# A minibinder against a Streptomyces DinB-like protein

This site on a DinB-like domain-containing protein from Streptomyces posed a mixed chemical problem: its loops and strands presented aromatic rings, which are favorable to bury, alongside carboxylates, which are costly to strip of water.

Target: MTETAVTPYPEAPAEIAAAVLDRIEANQAAFNMYYWAHLPESRQLDPDAEPACGTTLCAAGWVAHLTGWTLVHLPEDQDEEVIGRDADGREYSSYTNVFAEKGDHRRFIGDVARDALRLADTETFWDAPAEKALSRLRAIAGR

Starting binder, 87 residues: RRKLSKAQEESLYNFIMMMAEDVGEENVDQEIADEVIDLVVDKLGDETAKYVPPGGAIDSKKVISALEEVFEELGFTELAELAKKLR

All structures were predicted, and every binding outcome was computed from them rather than measured. At each step a script mutated the incumbent, the best design so far.

## The binder's central loop and first helix

Step 1 was G55K+S60F. Binder Gly55 had grazed target Trp36 and Trp126, and binder Ser60 had hydrogen-bonded to target Glu76. The modelled complex seemed about as tightly bound, and the incumbent stayed. The pose shifted, Phe60 found no steady partner and Lys55 only brushed the target, suggesting that the serine's bond was dispensable.

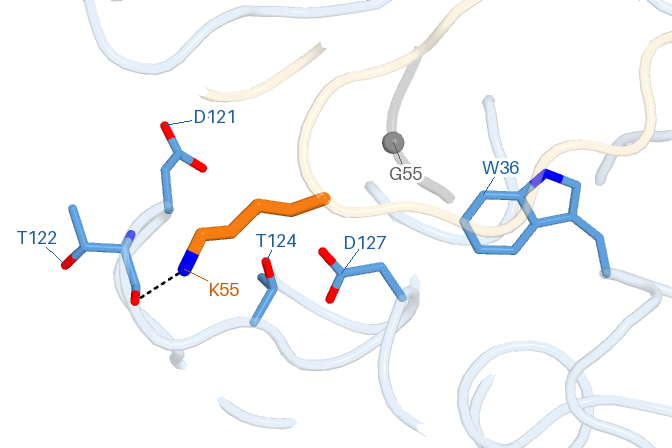
G55K near target Trp36, Asp121 and Thr124, with the old side chain gray, the new one orange and target residues blue. Only one of the repeated predictions is pictured each time, with dashes for its possible hydrogen bonds; only those that persist from model to model count as bonds in the text.

Step 2, D59K, replaced an aspartate that lay against target Tyr35 and Val98 and bonded to the Ala37 backbone. Predicted affinity seemed intact, and the mutation was not kept. In a shifted pose, the lysine bonded to the backbones of target Met33 and Trp126, apparently trading one set of contacts for another.

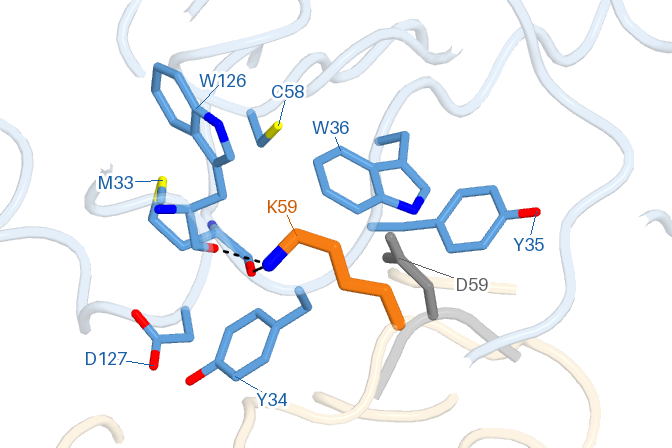
D59K near target Met33, Tyr35 and Trp126, with the old binder laid onto the new pose.

Step 3, P53I, changed a loop proline that had only skimmed target Trp36 and Phe108. The predicted interaction benefited greatly, and the variant became the incumbent. Ile53 packed against target Tyr92, Ser94, Thr96 and Phe108, while binder Lys50 and Tyr51 gained contacts with target Tyr95. The branched hydrophobic side chain probably covered a strand surface that proline could not reach.

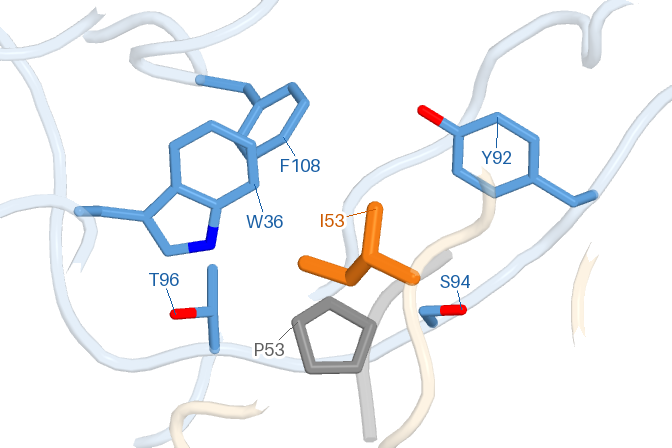
P53I among target Tyr92, Ser94, Thr96 and Phe108.

Step 4 was K6E+S11T+N27G. In the binder's first helix, Lys6 had brushed target Asp88 and Ser11 target Asp127; binder Asn27 had no steady partner. The predicted hold was tighter, and all three were carried forward. The contacts did not explain this: Thr11 and Gly27 added none, and Glu6 sat near the like-charged target Asp88.

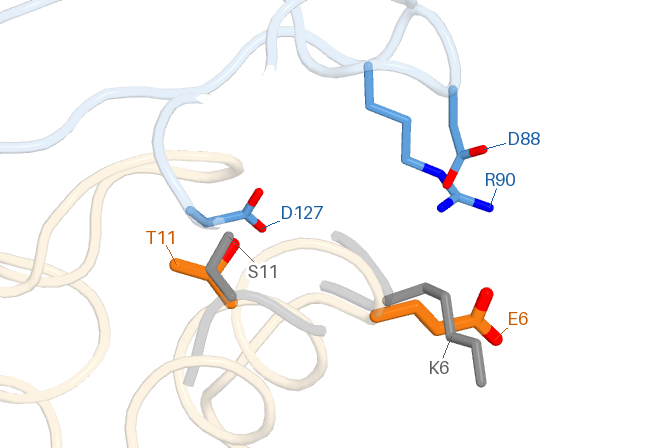
S11T and K6E with target Asp88, Arg90 and Asp127.

## The loop against the target's aromatic rings

Step 5 was M18S+I53Q+P54W. Binder Met18 had rested on target Met33, Tyr34 and Pro129, Ile53 on the strand surface, and Pro54 on target Asp86 and Tyr92. Here predicted binding fell sharply. No reliable pose emerged; making two hydrophobic contacts polar was a plausible cause, as was tryptophan's bulk.

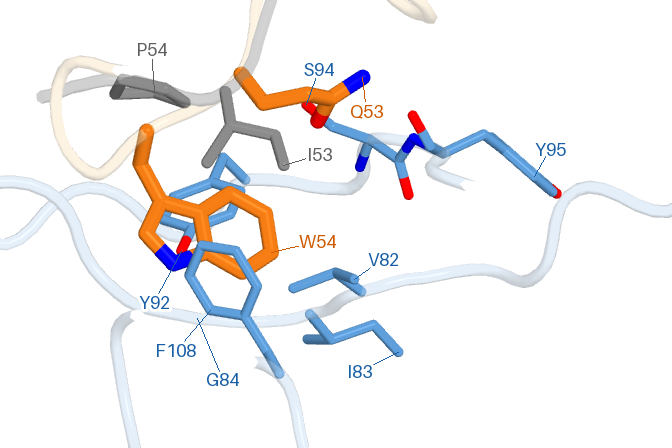
P54W and I53Q laid onto the incumbent's pose, near target Tyr92, Ser94 and Phe108.

Step 6 was V52S+A57L. The backbone of binder Val52 had bonded to target Ser94, and Ala57 had nestled against target Tyr35 and Trp36. Once these were introduced, the computed verdict was impairment. Leu57 reached target Cys58, but the Ser94 bond disappeared, as did a backbone bond between binder Gly55 and target Asp127. Either mutation might have displaced the loop.

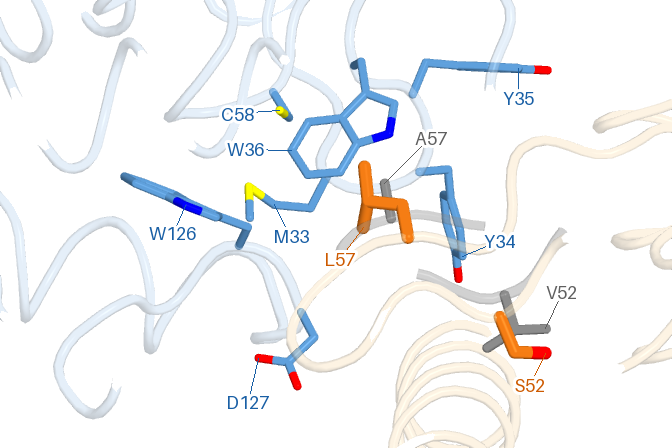
A57L and V52S with target Tyr35, Trp36 and Cys58.

Step 7, A57M, changed only that alanine beside target Tyr35 and Trp36. The modelled complex seemed far more loosely bound. Methionine reached target Met33, Cys58 and Trp126 but left Tyr35, and binder Gly55 again lost its bond. A long side chain here probably pushed the loop out of position.

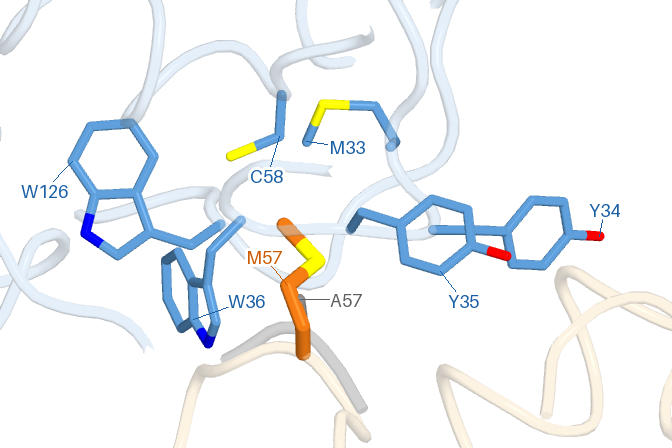
A57M among target Met33, Trp36, Cys58 and Trp126.

Step 8, P54V+G55Y+A57F, altered the proline on target Asp86 and Tyr92, the glycine bonded to target Asp127, and the same alanine. It seemed to diminish predicted affinity severely. The binder could not be placed with confidence, perhaps because two new rings crowded the loop.

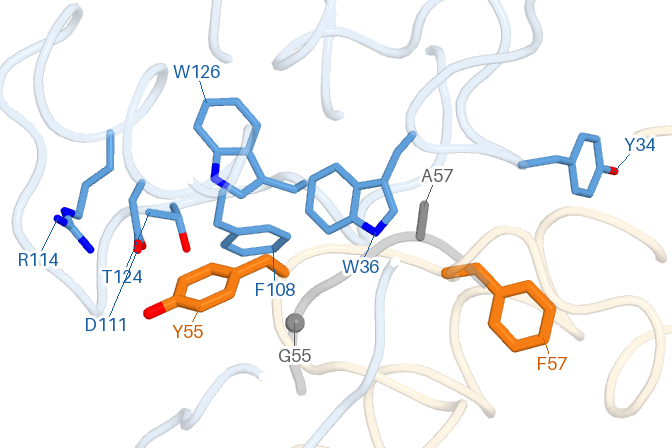
A57F and G55Y with target Tyr34, Trp36 and Trp126.

Step 9 was T11N+G55R+G56R. Target Asp127 had been grazed by binder Thr11 and bonded by Gly55, while binder Gly56 skimmed it and target Trp36 and Trp126. The predicted interaction suffered badly. With no dependable pose the cause was uncertain, although the turn may have needed glycine's small size and flexibility.

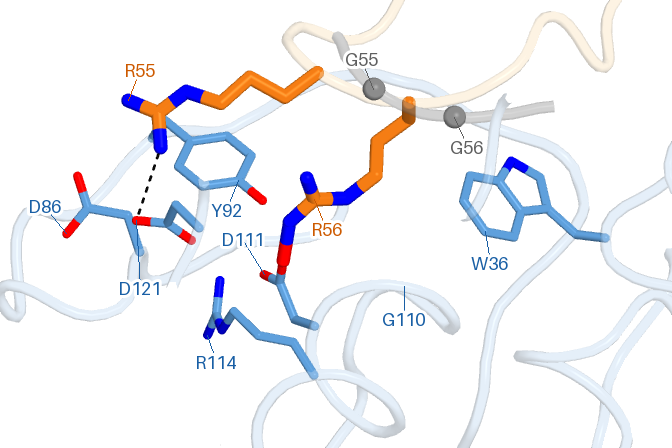
G56R and G55R with target Trp36, Asp86 and Asp111.

## Around target Tyr34 and the neighboring strands

Step 10 was A7Q+V52A+L86Y. Binder Ala7 had touched target Asp86, Val52 had bonded to target Ser94, and Leu86, in the fifth helix, had covered target Tyr34 and Tyr35. The predicted hold was much looser. Binder Tyr86 kept a backbone bond to target Tyr35, but Gln7 lost contact, Ala52 merely grazed the target, and the loop shed several contacts. No single mutation could be blamed.

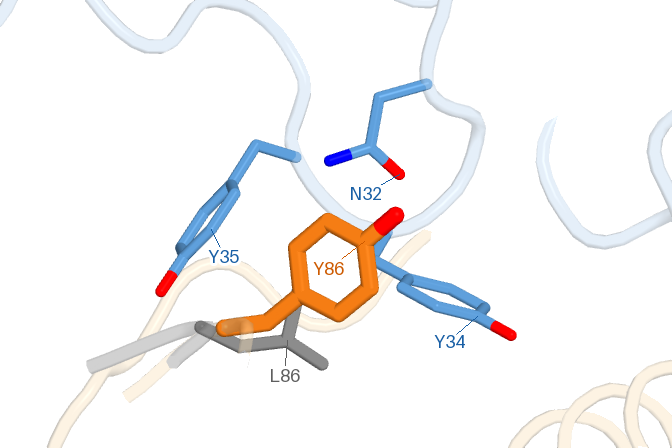
L86Y beside target Asn32, Tyr34 and Tyr35.

Step 11 was F15M+K50R+G56K. Binder Phe15 had leaned on target Tyr34, Lys50 had paired backbones with target Tyr95, and Gly56 had made only glancing contacts. Here computed binding dropped steeply. Met15 kept its partner and Arg50 gained a salt bridge to target Asp79. However, Lys56 took over target Tyr35 and Trp36 from binder Ala57, possibly burying a charge at considerable cost.

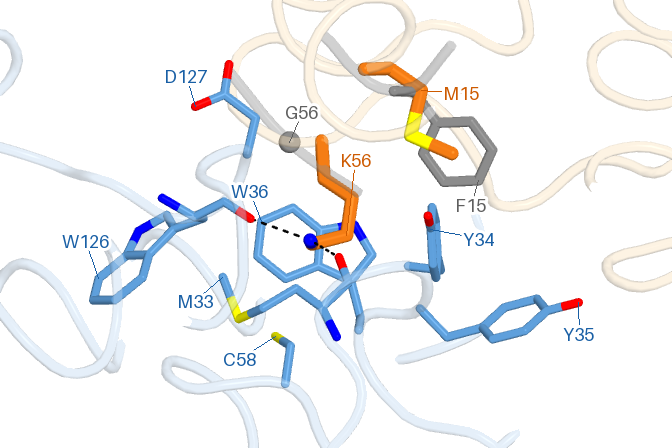
G56K and F15M with target Tyr34, Tyr35 and Trp36.

Step 12, N14L+L86S, replaced an asparagine hydrogen-bonded to target Asp127 and the leucine on target Tyr34 and Tyr35. The predicted verdict was severe impairment. Leu14 could not make that bond, and Ser86 added a bond to target Tyr35 but left Tyr34. Either loss could have mattered.

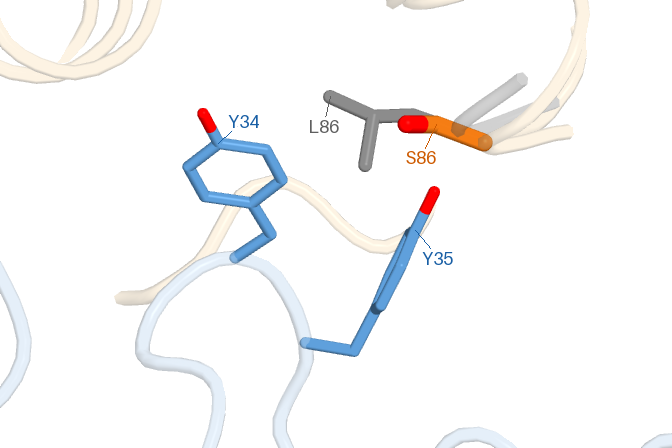
L86S beside target Tyr34 and Tyr35.

Step 13 was A49Y+I58E. Binder Ala49 had lightly touched target Ser93 and Ser94, and Ile58 target Tyr34. The modelled complex seemed much more loosely bound. No trustworthy pose resulted; the added bulk or charge may have disturbed the binder's own packing.

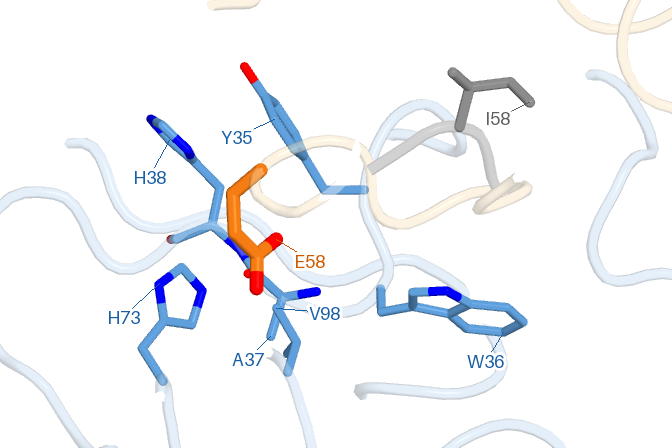
I58E laid onto the incumbent's pose, near target Tyr35, Trp36 and Val98.

Step 14, F15S, removed the first helix's ring from against target Tyr34. It seemed to diminish predicted affinity. Serine made no lasting contact, suggesting that hydrophobic cover of this tyrosine was useful.

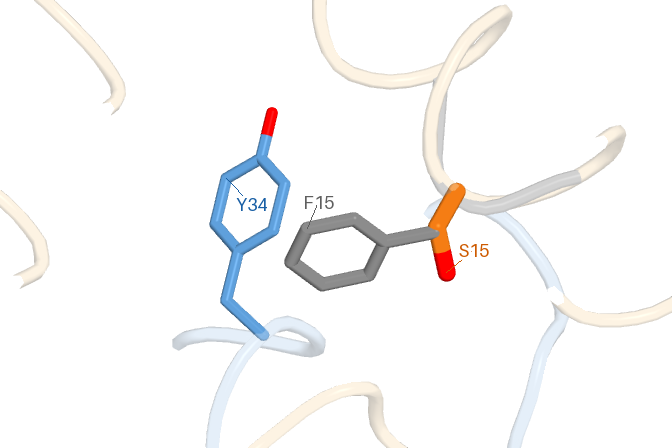
F15S beside target Tyr34.

Step 15, F15V+P54Y, changed the same phenylalanine and the proline on target Asp86 and Tyr92. The computed interaction suffered heavily. Val15 fell short of target Tyr34, Tyr54 only brushed target Phe108, and binder Tyr51 lost target Asp79. Both patches had probably been weakened.

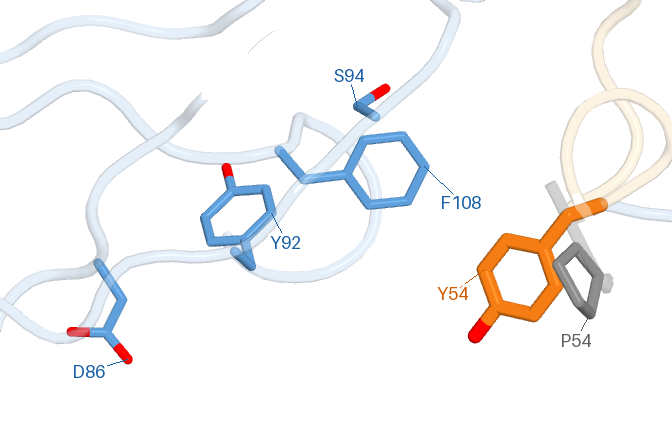
P54Y with target Asp86, Tyr92 and Phe108.

Step 16 was F15L+Y51Q+K61Q. Binder Phe15 had met target Tyr34, Tyr51 had engaged target Asp79 and Tyr95, and Lys61 had formed a salt bridge with target Glu76. The predicted hold was far looser. Leu15 kept its contact, Gln51 had none, and Gln61 bonded instead to target Tyr35, pointing tentatively to the lost tyrosine or salt bridge.

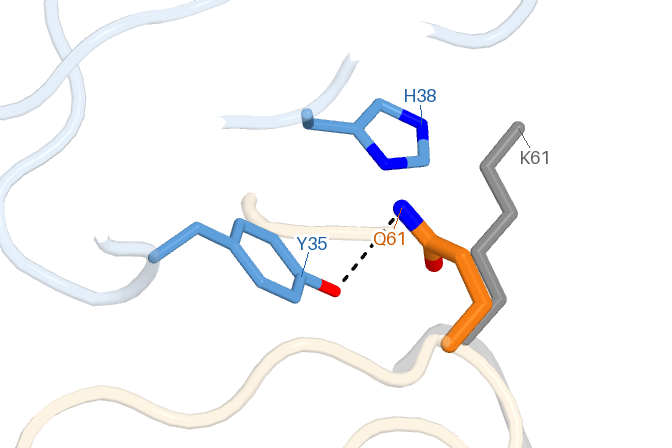
K61Q near target Tyr35 and His38, with the old binder laid onto the new pose.

## The loop's turn and flanks

Step 17 was D22S+G55P+A57G. Binder Asp22 had bonded to target Tyr34 and Gly55 to target Asp127, while Ala57 sat on target Tyr35 and Trp36. Here predicted binding was greatly lowered. The pose was unresolved, but proline lacks a backbone NH and restricts a turn, and the other mutations shortened contacting side chains; any might have contributed.

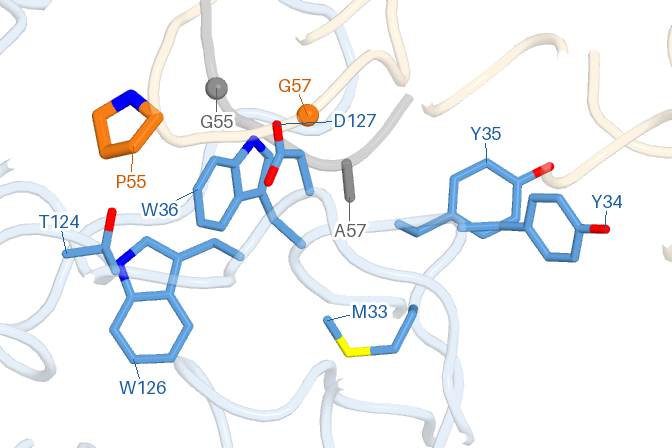
G55P and A57G with target Tyr35, Trp36 and Asp127.

Step 18, Q30E+A57P, changed a second-helix glutamine with no steady target contact and the alanine on target Tyr35 and Trp36. The predicted verdict was improvement, and this variant became the incumbent. Pro57 kept both rings and added target Tyr34, while Glu30 remained unengaged. Compact proline plausibly stiffened the loop without the crowding of longer side chains, although its effect was not isolated.

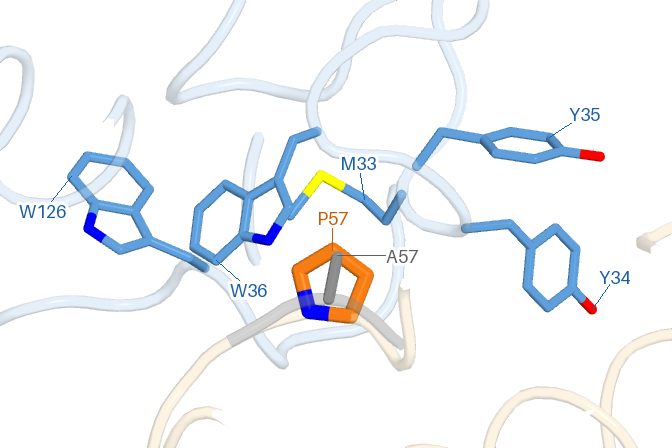
A57P against target Tyr34, Tyr35 and Trp36.

Step 19 was K50H+V52A+D59T. Binder Lys50 and Val52 had made backbone bonds to target Tyr95 and Ser94, respectively, and Asp59 had touched target Trp36 and bonded to Thr96. The modelled complex seemed far more loosely bound. His50 and Thr59 remained engaged, but Ala52 lost its bond and binder Pro54 left target Asp86. Both losses echoed step 10, implicating V52A without proving it responsible.

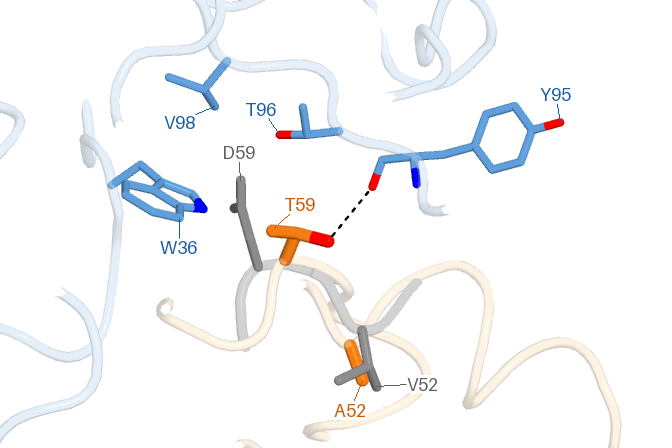
D59T and V52A with target Trp36, Tyr95 and Thr96.

## The whole interface

The best design came from step 18, carried K6E+S11T+N27G+Q30E+P53I+A57P, and was predicted to bind far better than the start, with a confidently modelled interface.

Final binder: RRKLSEAQEETLYNFIMMMAEDVGEEGVDEEIADEVIDLVVDKLGDETAKYVIPGGPIDSKKVISALEEVFEELGFTELAELAKKLR

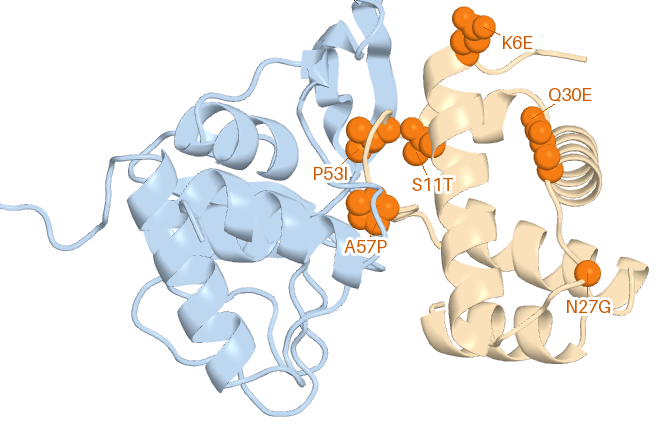
The final complex, with the target pale blue, the binder pale orange and side chains that differ from the start as orange spheres.

The predictions favored a binder that covered two aromatic patches. On the target's strands, the clearest preference was for a branched hydrophobe, isoleucine, at binder position 53, flanked by Tyr51, Val52 and Pro54. Around target Tyr34, Tyr35 and Trp36, they favored a compact residue at binder position 57 and a large hydrophobe at 15, with less direct support for Met18 and Leu86. Hydrogen bonds completed the fit, from binder Asn14 and Gly55 to target Asp127 and from the binder's backbone at 50 and 52 to the target strand.

The changes to avoid, mostly judged in combination, were long side chains at binder positions 56 and 57, smaller ones at 52, and polar replacements for the hydrophobic contacts. Extra contacts did not help predicted binding when the loop lost its backbone bonds.